Biochemist: The target is a DUF6455 domain-containing protein from Roseobacteraceae: MGETRTVPDRRPKQTPRRPRPLGDRTDHYWRVLRMARANGTDLVAALDQGHLTSDDWAGMVQRCRGCAWADGCRRWLDDPEQALRDTPHDCVNRAHFASLRNRLQE

The starting minibinder is: SPKIERAIKKLVKEVEKDVKEAKKQLRAAGASPKTVRKVAKQLRLLGLVMIALLRADGDPDDVDEEIRKFLRWLRREFQEILEKVRNQ

Predicted structure:
């Protein structure tokens, strides 16, 4: 039973004391790299060819730290039987990975 | 922050030490010169991205622990690469 009672709704009951859910910087750094490896995005090549700057890469890490799907992502990455080439739909960097792969195909 | 910059200098030194050791171990495992160069470049670029993160939003109170954790992960990732080379 979902108990989301909101007064007319424009400010739903967000739990204001819920911690700011930015994930650990180092963990999400490795998570972005593991995801890139799993979906076939060569971040090193993208950086070398000028399709990605180090600041762009750092931005992907920061975006990943704010991801609401962190637990699902961890399970996906830890399951080698599920390490498909397609980026999971819930990955906040999905479009960025796809764009980099397209640019690397020239 | 002066503390962030001092920590970055230490990180750079540790990454270069890891690159030298990684090249040595990859060659001993029979990796091609292309593979050795690719892995060495990857390790250095991972260090540069970590530096960018620390400069943009690093916390001086956490930076030493973050660098220790980053280096542990970097070394673990390299050991997995090395194991695959040895088993191929």
């Amino acid at each position: 039973m979902g108990e989301t009672r909101t007064v007319p709704d424009r400010r739903p009951k967000q739990t204001p004391r819920r911690p700011r859910p930015l994930g650990d910087r180092t963990d999400h750094y490795w998570r972005v790299l593991r995801m890139a490896r799993a979906n076939g995005t060569d971040l090193v090549a993208a950086l070398d060819q000028g399709h990605l700057t180090s600041d762009d890469w750092a931005g992907m890490v920061q975006r990943c730290r704010g991801c609401a799907w962190a637990d699902g992502c961890r399970r996906w990455l830890d399951d080698p039987e599920q390490a498909l080439r397609d980026t999971p739909h819930d990955c906040v960097n999905r479009a960025h990975f796809a764009s980099l792969r397209n640019r690397l195909q020239e | 922050s002066p503390k962030i910059e001092r920590a970055i200098k230490k990180l750079v030194k540790e990454v270069e030490k890891d690159v030298k050791e990684a090249k040595k171990q990859l060659r001993a495992a029979g990796a091609s010169p292309k593979t050795v160069r690719k892995v060495a470049k990857q390790l250095r670029l991972l260090g540069l991205v970590m530096i960018a993160l620390l400069r943009a939003d690093g916390d001086p109170d956490d930076v030493d622990e973050e660098i220790r954790k980053f280096l542990r992960w970097l070394r673990r990732e390299f050991q997995e690469i090395l194991e695959k080379v040895r088993n191929q």

Structural biologist: All structures and effects of edits here come from computational prediction, not measurement.

Biochemist: Binder W73, in helix 3, rests against target W30. With W73→G, is predicted binding tightened or loosened?

Structural biologist: Greatly tightened, by the look of the prediction, so this becomes the parent sequence. G73 hardly reaches W30, while binder E66 gains contact with target R25 and a backbone hydrogen bond to target T26. Removing the bulky ring may let helix 3 settle better.

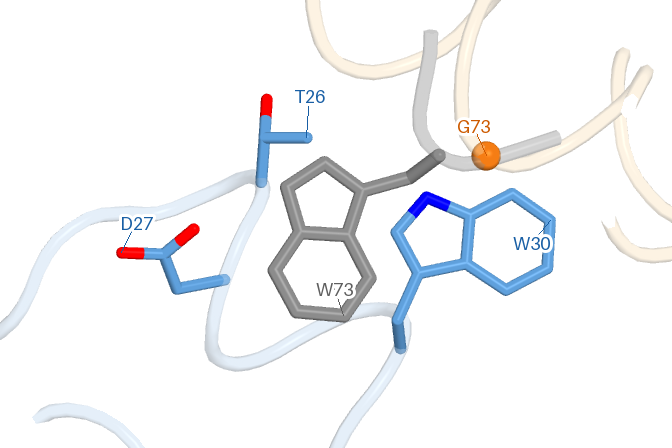
W73→G near target T26, D27 and W30, with the old side chain gray, the new residue orange and target residues blue. Dashes in these pictures mark polar contacts in a single prediction; the text follows the consensus of the predictions, so the two can differ.

Biochemist: Binder L46, in helix 2, contacts target Y29, W30 and W57. Which way does predicted binding move with L46→I?

Structural biologist: Sharply downward. I46 trades target W57 for L33, and binder M50 loses target Y29. Isoleucine branches next to the backbone, which probably fits poorly among these aromatic rings.

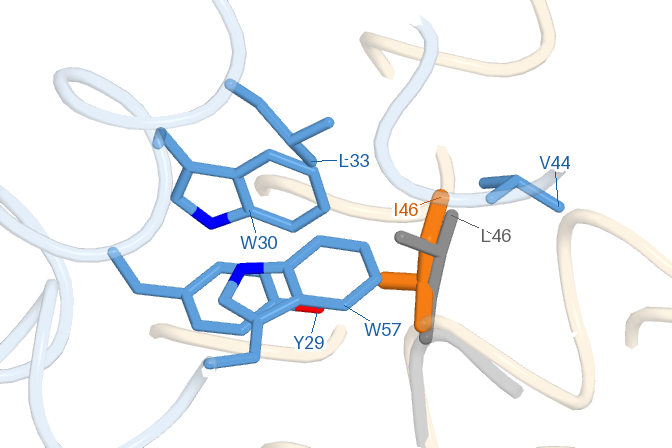
L46→I among target Y29, W30, L33 and W57.

Biochemist: Binder G73 only grazes target W30. Is the G73→I design predicted to bind more strongly?

Structural biologist: No, more weakly. I73 restores packing against W30, but its bulk may cost more here than that contact returns.

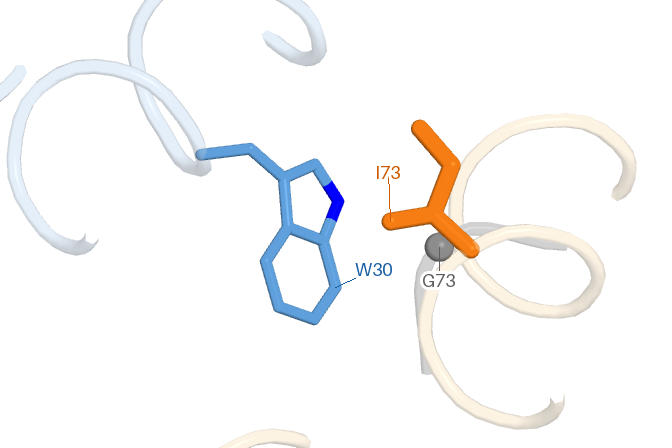
G73→I beside target W30.

Biochemist: Binder V49 touches target Y29, S54 and W57, while binder E66 salt-bridges target R25. Is V49→I + E66→S better, worse or the same as the parent sequence?

Structural biologist: About the same in predicted binding, so neither edit stays. I49 keeps valine's partners, and S66 hydrogen-bonds to R25. Binder D62 gains a salt bridge to R25 as binder D57 loses its own, so the changes may offset each other.

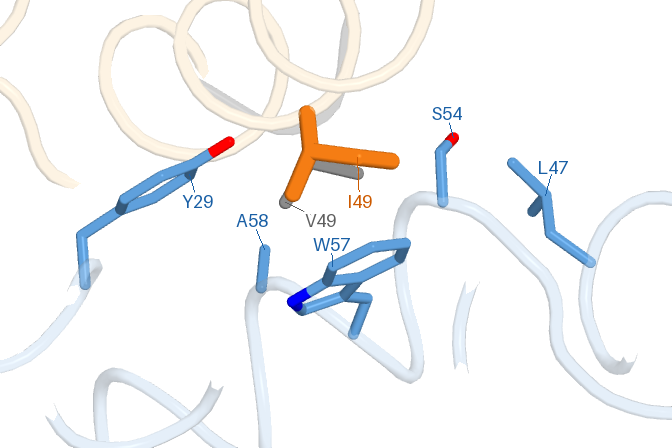
V49→I near target Y29, S54 and W57.

Biochemist: Binder Q42 lies against target V44. Is Q42→M favourable or unfavourable?

Structural biologist: Neither; the prediction looks neutral. M42 also meets V44, and the more hydrophobic side chain finds no new partner.

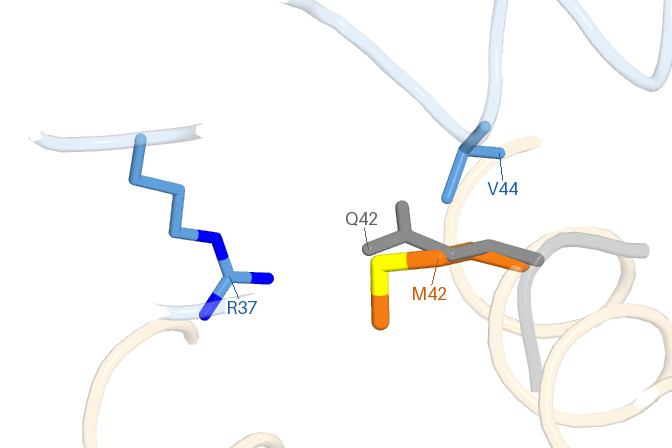
Q42→M near target R37 and V44.

Biochemist: Binder L46 sits against target Y29, W30 and W57. Does L46→M tighten or loosen modelled binding?

Structural biologist: It appears to loosen it. M46 keeps W30 and the backbone hydrogen bond to Y29, but stops packing against Y29 and W57. The unbranched chain may fill this space less well than leucine.

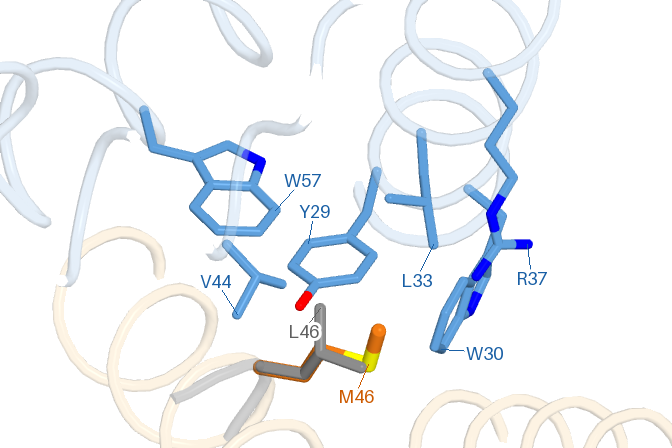
L46→M among target Y29, W30 and W57.

Biochemist: Binder V49, in helix 2, meets target Y29, S54 and W57. In which direction does V49→M move binding, if any?

Structural biologist: Upward: predicted binding improves, and this becomes the parent sequence. M49 exchanges target S54 for L47 and adds a backbone hydrogen bond to W57, while binder L45 gains target V44 and D48. A longer, flexible side chain probably reaches further into this hydrophobic patch.

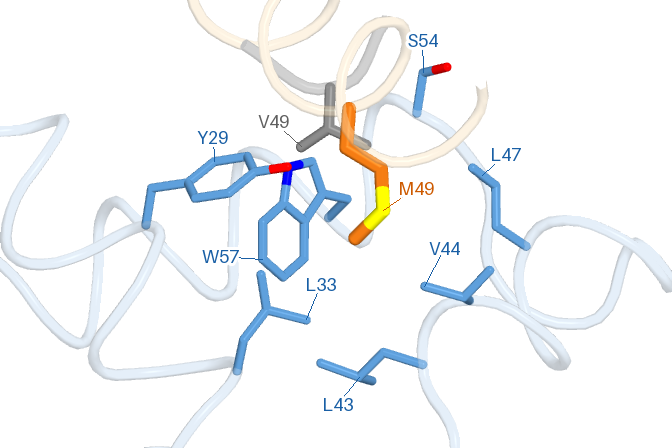
V49→M among target Y29, L47, S54 and W57.

Biochemist: Binder M49 now touches target Y29, L47 and W57. Is M49→A predicted to strengthen binding?

Structural biologist: No, it appears to weaken it. Alanine retains Y29 and W57 but loses L47, suggesting that methionine's reach matters.

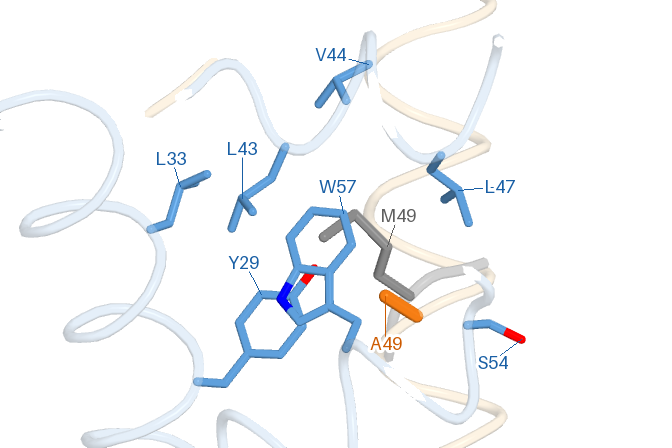
M49→A among target Y29, L47 and W57.

Biochemist: Binder K41 and D57 form salt bridges with target D48 and R25, respectively. Is K41→N + D57→E better, worse or the same?

Structural biologist: Worse, as modelled. N41 scarcely reaches D48, and E57 keeps a backbone hydrogen bond to R25 without the salt bridge. Lost charge pairing is a likely cause, though this design cannot separate the edits.

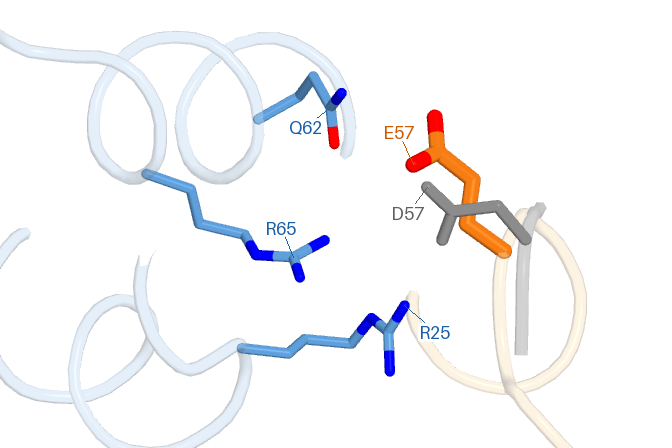
D57→E near target R25, Q62 and R65.

Biochemist: With binder M49 nestled against target Y29, L47 and W57, is M49→W favourable or unfavourable?

Structural biologist: Strongly unfavourable in the prediction. W49 keeps those partners and adds target L52, but binder L45, L46 and A52 lose target D48, V44 and S54, respectively. The rigid ring may shift helix 2 out of position.

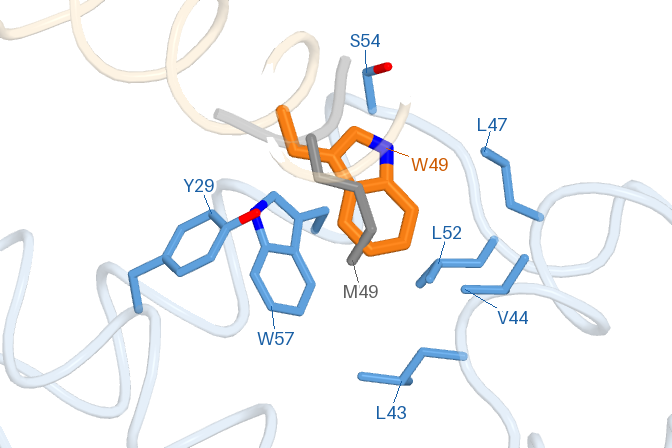
M49→W among target Y29, L47, L52 and W57.

Biochemist: Starting from those same methionine contacts, does M49→I tighten or loosen binding?

Structural biologist: It is predicted to loosen it greatly. I49 touches target S54 instead of L47, and its neighbours lose the same contacts as with tryptophan. Alanine costs less, so awkward branching probably matters as well as reach.

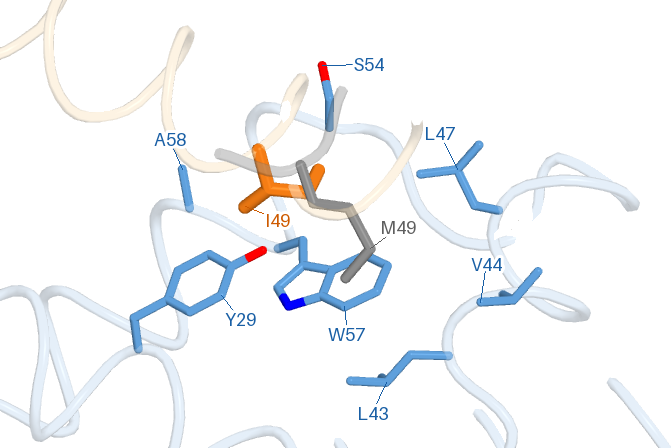
M49→I among target Y29, L47, S54 and W57.

Biochemist: Binder loop residue D59 brushes target R25, and binder L74 leans on target W30. Which way does D59→L + L74→M move binding?

Structural biologist: No real change is predicted. L59 remains peripheral and M74 still meets W30, which seems to accept either hydrophobic side chain.

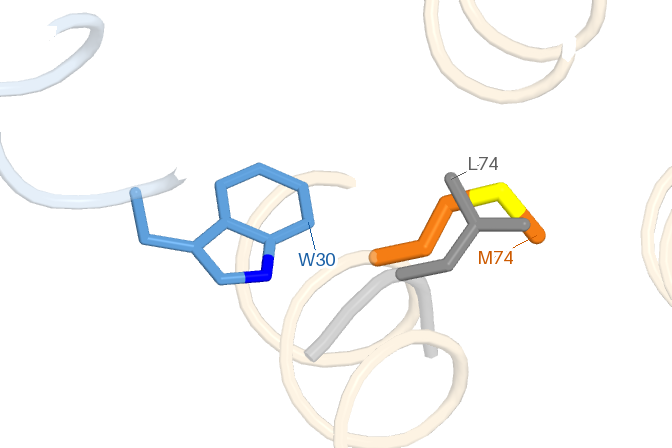
L74→M beside target W30.

Biochemist: Binder K41, in helix 2, pairs with target D48. Is the K41→V design predicted to bind more strongly?

Structural biologist: No, more weakly. Short, uncharged V41 has no stable target contact, and binder A52 loses target S54. This edit comes alone, so it argues more directly for the salt bridge.

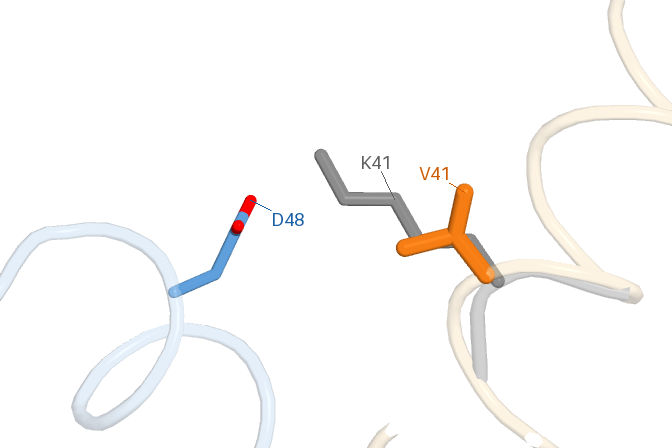
K41→V near target D48.

Biochemist: Binder L46 now touches target L33 and V44, and binder M50 touches target Y29. Is L46→M + M50→F better, worse or the same?

Structural biologist: Worse, by prediction. M46 leaves those partners for target W30, while F50 keeps Y29 and adds target T26. L46→M alone is also unfavourable in an earlier parent sequence, so phenylalanine need not be the cause.

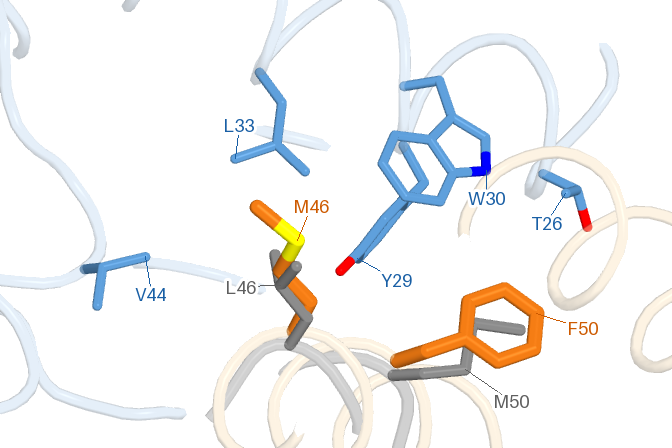
L46→M + M50→F near target T26, Y29, W30, L33 and V44.

Biochemist: Binder G73 still just skims target W30. With M49 in the parent sequence, is G73→I favourable or unfavourable?

Structural biologist: Neither; it is modelled as neutral, and glycine stays. I73 again lies against W30, and the contacts do not explain why the earlier penalty disappears.

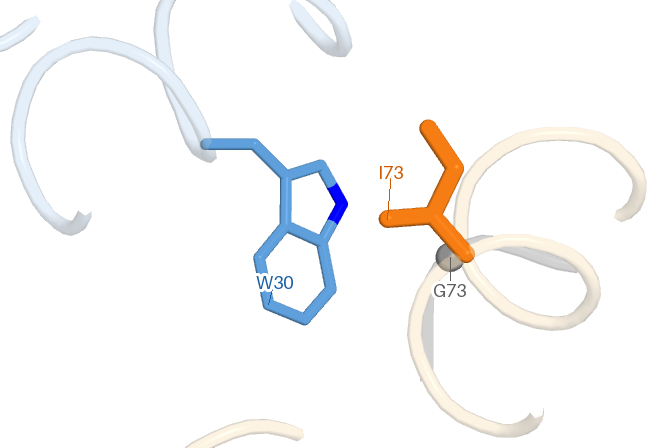
G73→I next to target W30.

Biochemist: Binder A56 grazes target A58, while binder K69 salt-bridges target D24 and D27 and touches T26. Does A56→I + K69→R tighten or loosen predicted binding?

Structural biologist: Seemingly neither. I56 only brushes target S54, D55 and A58. R69 keeps lysine's partners, probably because either positive side chain suits this acidic patch.

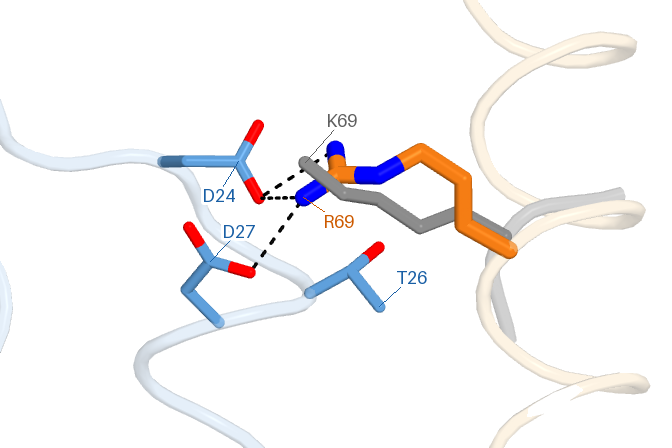
K69→R near target D24, T26 and D27.

Biochemist: Binder loop residue D62 has no lasting target contact, while binder E66 lies against target R25 and salt-bridges it. Which way does D62→G + E66→A move binding?

Structural biologist: Upward: predicted binding improves, and both edits enter the parent sequence. G62 grazes R25, while A66 still rests against it and makes a backbone hydrogen bond to target T26. Binder L54 gains packing with R25, and binder D57 hydrogen-bonds to target Q62. Smaller residues may let this region close around the arginine, though neither edit can be credited alone.

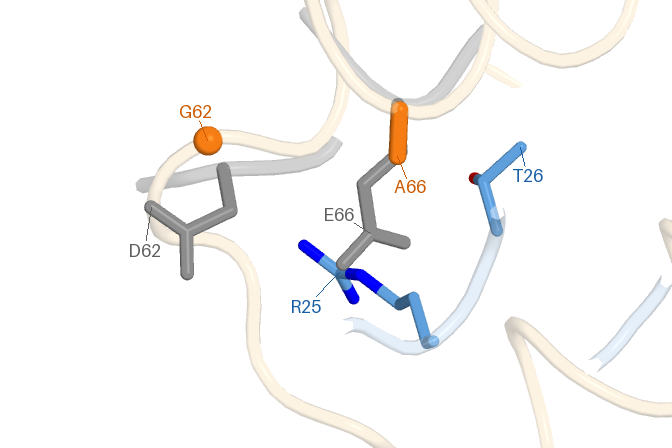
D62→G + E66→A near target R25 and T26.

Biochemist: Binder F70 sits against target Y29 and W30. Is the F70→Y design predicted to bind more strongly?

Structural biologist: No, it appears comparable. Y70 keeps the same aromatic partners, and its hydroxyl seems to add little.

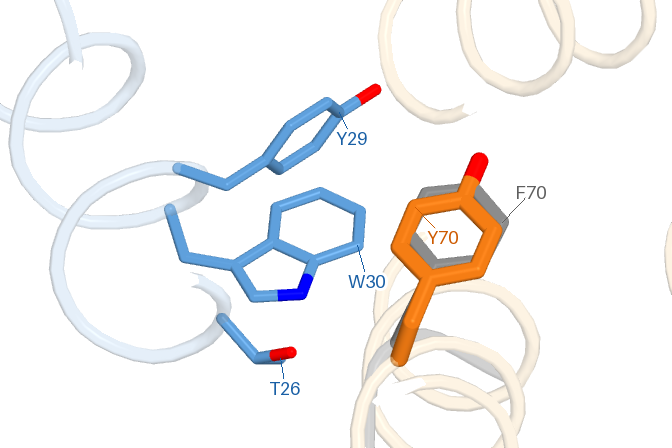
F70→Y near target T26, Y29 and W30.

Biochemist: Binder K69 engages target D24, T26 and D27, and binder G73 hardly meets target W30. Is K69→R + G73→M better, worse or the same?

Structural biologist: About the same, as computed. R69 preserves those contacts and M73 settles against W30, while binder E80 loses its salt bridge to target R37. The gains and losses may cancel.

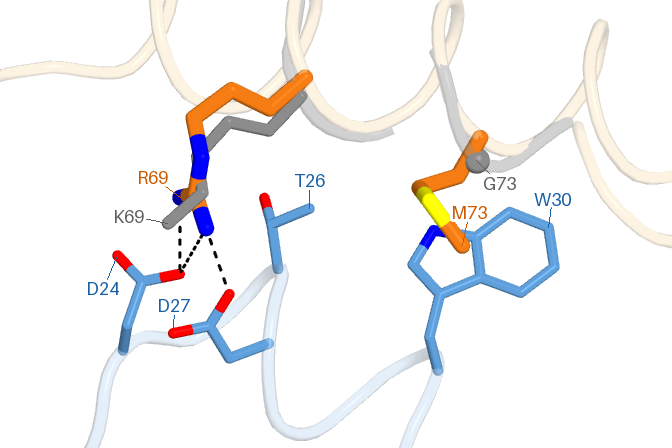
K69→R + G73→M near target D24, T26, D27 and W30.

Biochemist: Which design ranks best overall?

Structural biologist: The one carrying W73→G + V49→M + D62→G + E66→A, predicted to bind far better than the start, with a confidently modelled interface: SPKIERAIKKLVKEVEKDVKEAKKQLRAAGASPKTVRKVAKQLRLLGLMMIALLRADGDPDGVDEAIRKFLRGLRREFQEILEKVRNQ

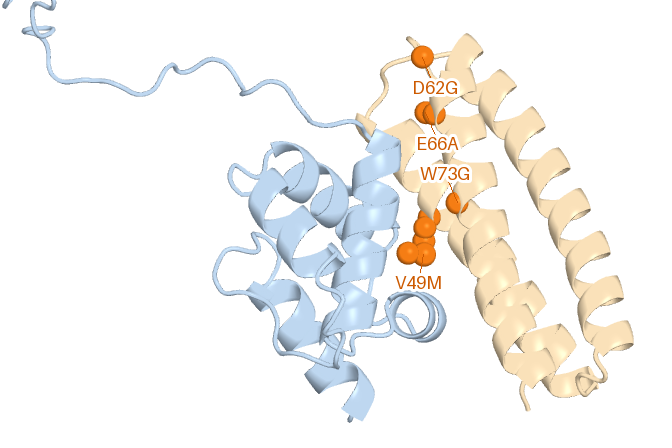
The final complex, with the target pale blue, the binder pale orange and side chains that differ from the start as orange spheres.

Biochemist: What does this target want from a binder?

Structural biologist: The predictions favour a closely fitted hydrophobic centre on binder helix 2. Leucine is preferred at 46, beside target L33 and V44, and methionine at 49, reaching target Y29, L47 and W57. On helix 3, an aromatic ring at 70 covers target Y29 and W30, and a hydrophobic residue at 74 also meets W30.

Around that centre they favour complementary charges: binder K41 for target D48, binder D57 for target R25 and R65, and lysine or arginine at 69 for target D24 and D27. Not every salt bridge is worth keeping, since small residues at binder 62 and 66, taken together, outrank the acidic pair.

The predictions argue against isoleucine or methionine at binder 46, against alanine and especially isoleucine or tryptophan at 49, and against removing the charge at 41. At 73 they favour glycine: medium-sized side chains are at best tolerated, and tryptophan is the one to avoid.